# Side-chain swaps in a nanobody against a cytidyltransferase-like protein

The target was a cytidyltransferase-like domain-containing protein from a Candidatus Pacearchaeota archaeon.

Target sequence: MLNSGINEIVGFTNGCFDVLHVGHLKLFQFIKENCDILIVGIDSDRRVKELKGDNRPVNCEKDRALMLESLVSVDRVYIFDSEDALTTLVKNVNPDLMVVGADYKDKRVIGSEHAKKLIFFEKINGYSTTKIMESASGG

Starting nanobody, numbered sequentially along the chain: QVQLQESGGGLVQAGGSLRLSCAASGNIDNIAAMGWYRQAPGKEREFVAGIRLRTTDYADSVKGRFTISRDNAKNTVYLQMNSLKPEDTAVYYCAAKDFITDKTYWGQGTQVTVSS

Modelled complex:
Amino acid sequence: MLNSGINEIVGFTNGCFDVLHVGHLKLFQFIKENCDILIVGIDSDRRVKELKGDNRPVNCEKDRALMLESLVSVDRVYIFDSEDALTTLVKNVNPDLMVVGADYKDKRVIGSEHAKKLIFFEKINGYSTTKIMESASGG
Amino acid sequence: QVQLQESGGGLVQAGGSLRLSCAASGNIDNIAAMGWYRQAPGKEREFVAGIRLRTTDYADSVKGRFTISRDNAKNTVYLQMNSLKPEDTAVYYCAAKDFITDKTYWGQGTQVTVSS
């Protein structure tokens, strides 16, 4: 942080972020280039199981948080267990910019009413936790 | 469950200084805002100063005289109060907010008395 002036620009994104890959890193780098502080919300283990099935997450929420907090682009990580908790988190963070994947352009973005600006990020093809898991299993 | 322990209150002459401390303990992972409120006898509790994430905010009546800061290693926030006035006499309460649950936790309060 080179500037700690009157107002710092706060960026926010949320997701599972289970097995990290380059697509995740590109997302975080993009956001951090446009903000002073990047806050990341991650789904709890229970919520990931509900959304993606019993074989997920590969990494538990504490490990996922630690991995993300170890990235130079990420300043703080919070874990949320519900849509209401995510909405509350975004309200309390009150980000200047919130970034989500472009596949959400026609969908409700939970908590975005509390962000000053919503940006859709185009995912980099070829990267996903599912592909990593399939490659590791298939050998 | 979050516990807040205030310290540093006392009696001081007008124009003097005091430094309040508030140490947070317990389940503090989601506490991202901490600050100070005060309540004078017969008055409502009012906001004094707060720090959230890395941004500070102050009530107009204390701007330029009070400074809030945080030591993350100690999970402690400080209120440096300079150029104190009799109008600053109050019980000062530490508050902390959990960003996930929206719950606010309060300390027991510490008395600050500024004499003429």

Every statement about structure or binding here comes from computation, and none from experiment.

1. The first swap, p.Ile100Val in the nanobody's CDR3, was predicted to be harmful. Ile100 had rested against the target's Phe80 and Leu89. Valine, one carbon shorter, kept Leu89 and met Ala85 but lost Phe80, while the binder's Thr55 picked up the target's Ile6. The longer side chain probably spanned this hydrophobic patch better, and the starting design remained the parent sequence, the one on which the next swap was made.

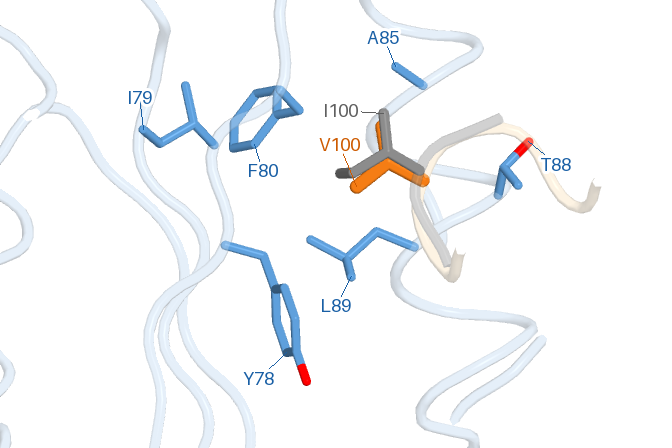
The swap p.Ile100Val near Phe80, Ala85 and Leu89, with the old side chain gray, the new one orange and these target residues blue. Only one of the repeated predictions is pictured each time, with dashes for its possible hydrogen bonds; the text goes by what most predictions agree on, which may be fewer bonds.

2. In CDR2, p.Leu53Phe outperformed the parent sequence in silico. Leucine had only grazed the target's Val10, Ile39, Tyr78 and Val93, whereas phenylalanine settled against Ile37 and Ile39 on a target strand. A broad, nonpolar ring suits such branched hydrocarbon side chains, and it likely filled space that leucine had left open. Phe53 was carried forward.

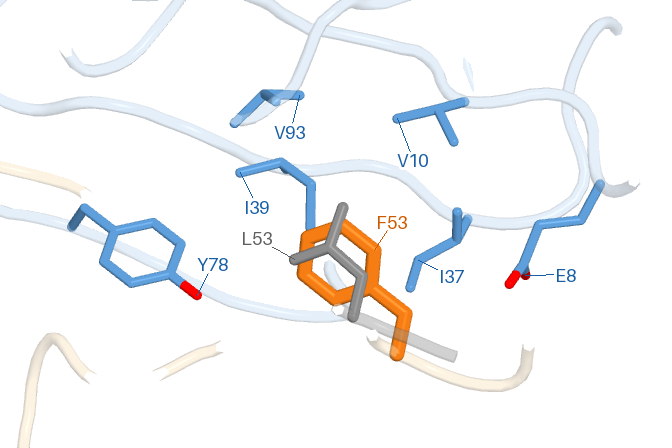
The swap p.Leu53Phe beside the target's Ile37, Ile39 and Tyr78.

3. The swap p.Arg52Val, also in CDR2, was predicted to be harmless but brought no gain. Arg52 had lain against the target's Asn3 and Val93 and hydrogen-bonded to the backbone of Asn92 and Val93. Valine leaned on the target's Ile6 instead, as did the binder's Phe53, and the binder's Thr55 bonded to the backbone of target Asn7. These new contacts may have offset the lost ones. The parent sequence kept its arginine.

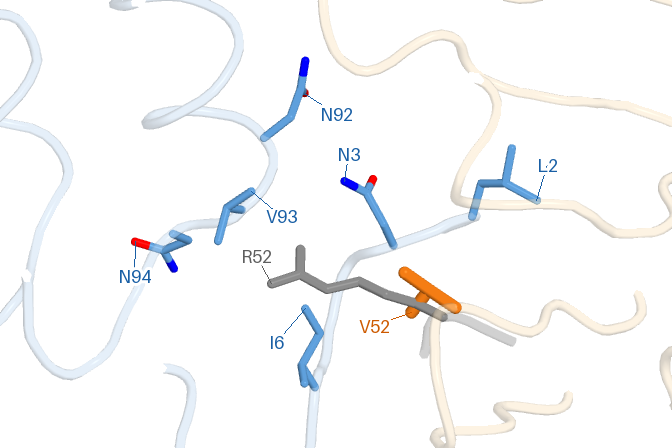
The swap p.Arg52Val among the target's Asn3, Ile6, Asn92 and Val93.

4. Predicted affinity was lower with p.Phe99Asn in CDR3. The backbone at this position still bonded to the target's Asn92, but the small polar side chain gave up the ring's contact with Val93. Elsewhere, the binder's Phe53 gained target Tyr78, and its Arg54 slipped off target Ile37. Losing nonpolar cover over Val93 was a plausible cause, and Phe99 stayed.

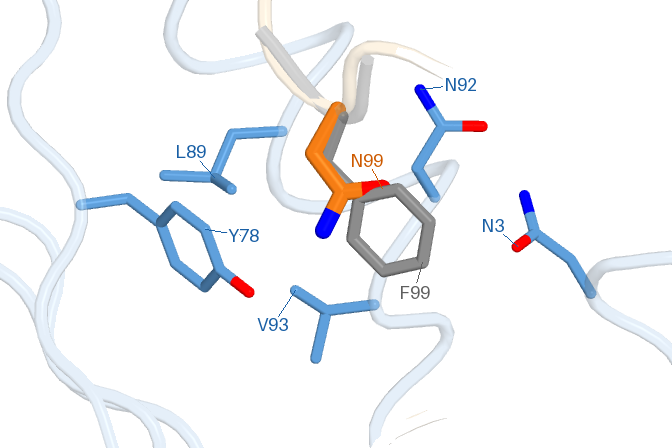
The swap p.Phe99Asn next to the target's Asn92 and Val93.

5. The calculation disfavored p.Lys97Gln, another CDR3 swap. Lysine and glutamine each hydrogen-bonded to the target's Asn92, so the contacts did not explain the difference. Removing the positive charge may have mattered, but that was only a guess. Lysine was retained.

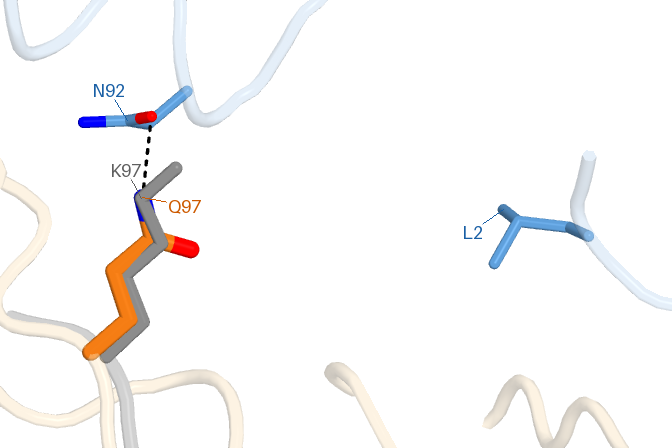
The swap p.Lys97Gln with the target's Leu2 and Asn92.

6. In CDR1, p.Ala32Arg was expected to hurt severely. Ala32 had made light contact with the target's Tyr78, and with arginine in its place the complex could not be modelled reliably, leaving no new contacts to interpret. Perhaps there was no room for a long, charged side chain so near the target strand. The swap was dropped.

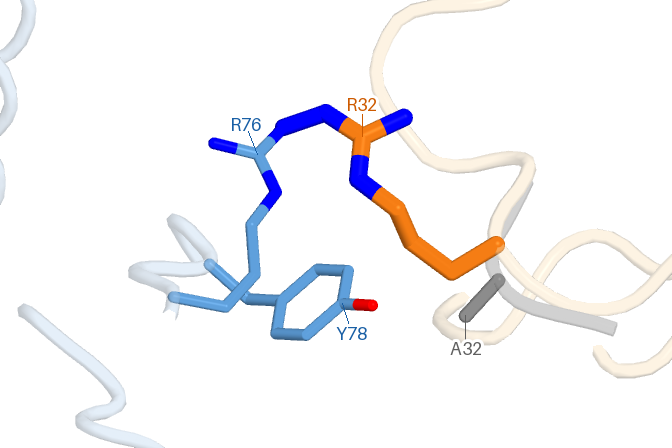
The swap p.Ala32Arg by the target's Arg76 and Tyr78.

7. The swap p.Lys97Arg underperformed in silico and was set aside. Arginine preserved both the positive charge and the hydrogen bond to the target's Asn92, so again the contacts offered no explanation. Taken with the glutamine trial, this suggested that neither the bond nor the charge was sufficient, and that lysine's slim, flexible shape might matter.

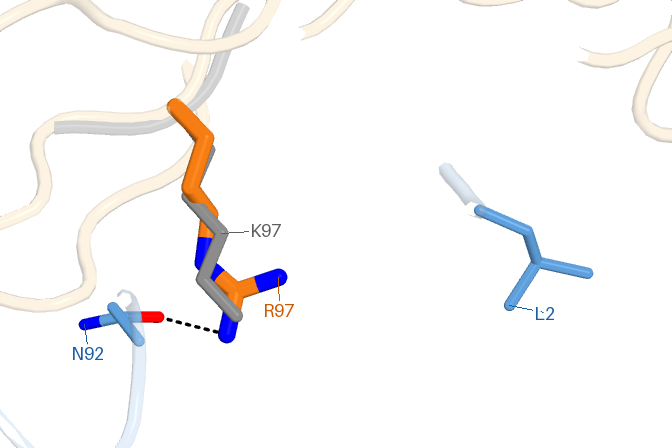
The swap p.Lys97Arg with the target's Leu2 and Asn92.

8. With p.Ile100Asn, predicted affinity was far lower. In the parent sequence, Ile100 sat against Leu89 on a target helix, while the variant yielded no trustworthy binding arrangement. Asparagine is close to isoleucine in size, but its amide is costly to bury against hydrocarbon. Together with the valine trial, this pointed to a need for both reach and nonpolar character, and Ile100 stayed.

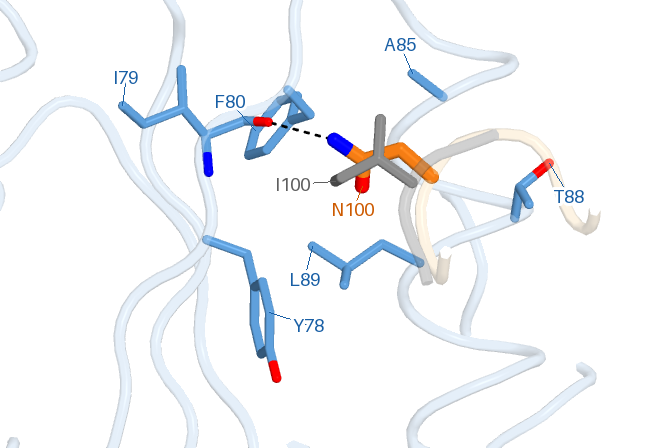
The swap p.Ile100Asn near the target's Phe80 and Leu89.

9. The calculation was essentially indifferent to p.Arg52Thr. Threonine surrendered arginine's bonds to the target backbone at Asn92 and Val93 and merely brushed Asn3 and Ile6. The binder's Phe53 gained target Tyr78, while its Arg54 and Arg70 came near like charges on the target, Lys32 and Arg76 respectively. These contacts did not readily explain an even result, but, as with valine, Arg52 appeared replaceable. The parent sequence was unchanged.

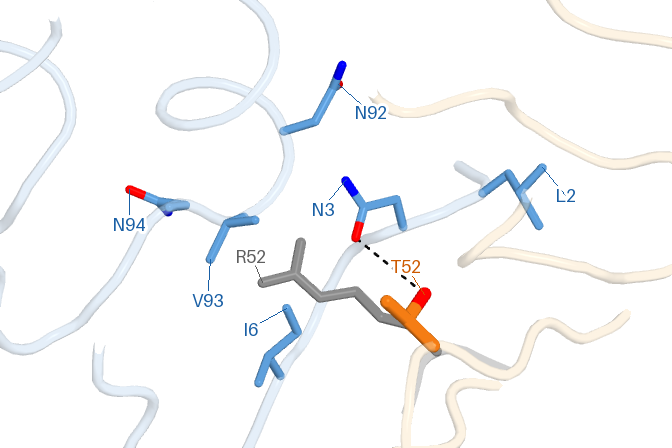
The swap p.Arg52Thr among the target's Asn3, Ile6, Asn92 and Val93.

10. The swap p.Ala32Gly was predicted to be helpful. Alanine had skimmed the target's Tyr78, and glycine only skimmed Tyr78 and Arg76. The clearer changes lay in the binder's CDR3, where Phe99 now met target Tyr78 and Lys97 lost its bond to target Asn92. Removing the methyl group, or freeing the backbone, may have let the loops settle around the tyrosine. Gly32 joined Phe53 in the parent sequence.

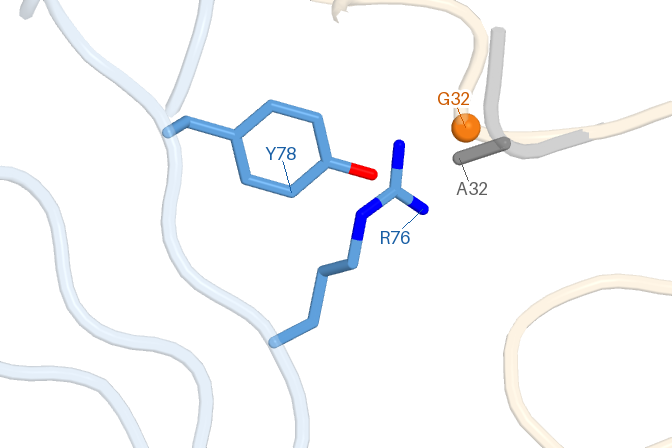
The swap p.Ala32Gly by the target's Arg76 and Tyr78.

11. At the same position, p.Gly32Thr was strongly disfavored by the calculation. Where glycine had hardly met the target's Tyr78, threonine pressed against it and hydrogen-bonded to it. The binder's Ile100 also reached that tyrosine, and its Lys97 regained target Asn92. Added contacts could not account for such a loss, so crowding or backbone strain from the branched side chain seemed more likely. Glycine was kept.

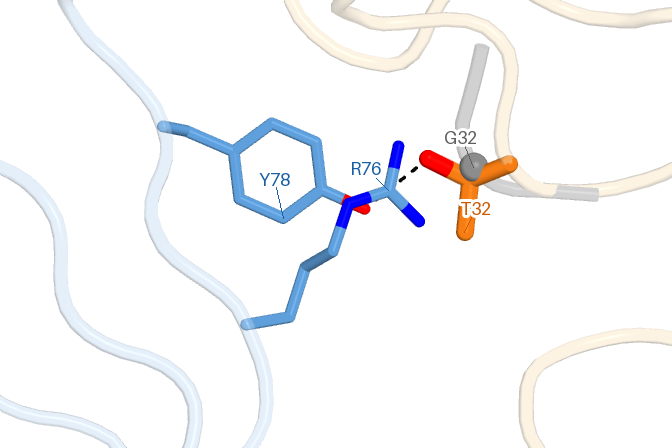
The swap p.Gly32Thr by the target's Arg76 and Tyr78.

12. In CDR3, p.Asp98Val was expected to hurt. Neither residue made more than glancing contact with the target's Asn92, but the surrounding interface shifted. The binder's Ala33 and Arg52 gained contacts with target Asn3, and its Phe47 with target Leu2. Meanwhile, its Arg54 lost a salt bridge to target Glu8 and contact with Ile37, and its Ile100 left target Phe80. Asp98 may have helped indirectly by shaping the loop, and it was retained.

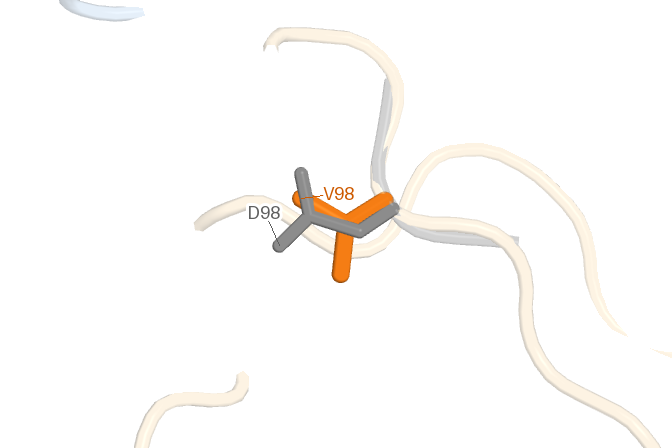
The swap p.Asp98Val, with no target residue near enough to be drawn.

13. Predicted affinity was about the same after p.Phe99Tyr. Tyrosine preserved the contacts with the target's Asn3, Tyr78, Asn92 and Val93, along with the bond from its own backbone to Asn92, and added a hydrogen bond to Asn3. The ring probably did the useful work, since a new hydrogen bond often only replaces one made with water. The parent sequence kept phenylalanine.

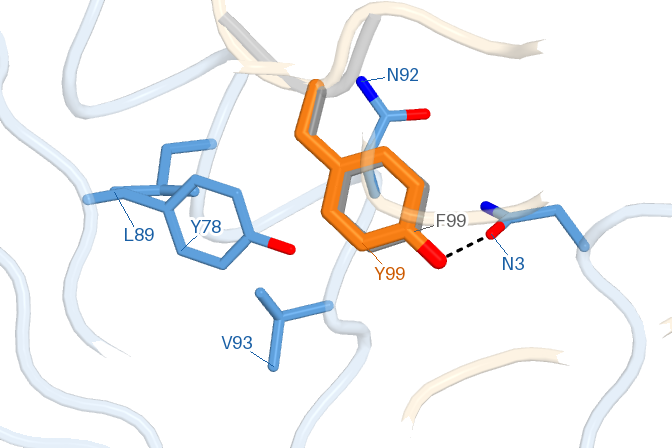
The swap p.Phe99Tyr amid the target's Asn3, Tyr78, Asn92 and Val93.

14. The swap p.Gly32Leu underperformed by a wide margin in silico and was discarded. Leucine lay against the target's Tyr78, which glycine had only grazed, while the binder's Phe99 lost that tyrosine and its Ile100 lost target Phe80. Gains between binder Arg52 and target Ile6, and between binder Lys97 and target Asn92, did not compensate. As with arginine and threonine, bulk at this position seemed to disturb the fit.

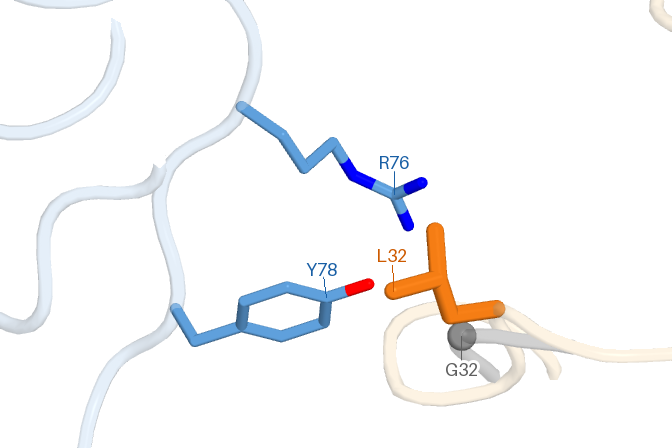
The swap p.Gly32Leu by the target's Arg76 and Tyr78.

15. In CDR1, p.Asn30Leu was predicted to be harmful. Asparagine had faintly touched the target's Arg76 and Tyr78, and leucine was similarly loose against Tyr78 and Ile79. The binder's Arg52 gained a hydrogen bond to target Asn3, and its Phe99 a backbone bond to target Leu89, but its Arg54 lost the salt bridge to target Glu8. That loss, also seen with p.Asp98Val, may have contributed, although no trial isolated it. Asn30 stayed.

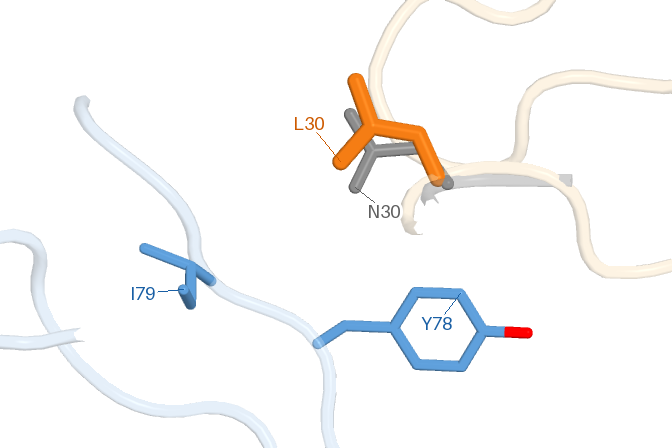
The swap p.Asn30Leu near the target's Tyr78 and Ile79.

The best design carried p.Leu53Phe and p.Ala32Gly. It far outperformed the starting nanobody in silico, and its interface was modelled with confidence.

Final sequence: QVQLQESGGGLVQAGGSLRLSCAASGNIDNIGAMGWYRQAPGKEREFVAGIRFRTTDYADSVKGRFTISRDNAKNTVYLQMNSLKPEDTAVYYCAAKDFITDKTYWGQGTQVTVSS

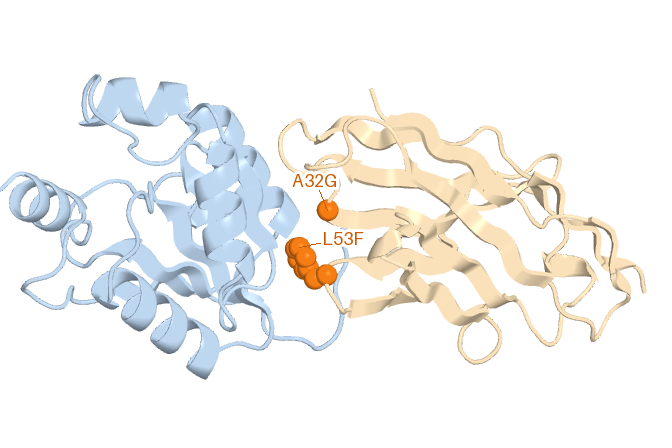
The whole final complex, with the target pale blue, the binder pale orange and the side chains that differ from the start as orange spheres.

Against this target, the predictions favored well-fitted nonpolar side chains on the binder: an aromatic ring at 53 for the target's Ile37 and Ile39, phenylalanine or tyrosine at 99 for its Tyr78 and Val93, and isoleucine at 100 for its Phe80 and Leu89. They favored glycine at binder position 32, beside the target's Tyr78, and the retention of the binder's Asn30, Lys97 and Asp98, whereas position 52 accepted arginine, valine or threonine.

Other contacts in the final model were never tested by a swap. The binder's Arg54 formed salt bridges with target Glu8 and Asp75, its Asp102 paired with target Lys91, and the backbone of its Asp29 and Ile31 bonded to target Arg76. Its Ala33, Tyr37 and Phe47 met the target's amino terminus. The predictions argued most strongly against a side chain larger than alanine at binder position 32 or a polar one such as asparagine at 100, and also against shortening Ile100 or giving up the ring at 99.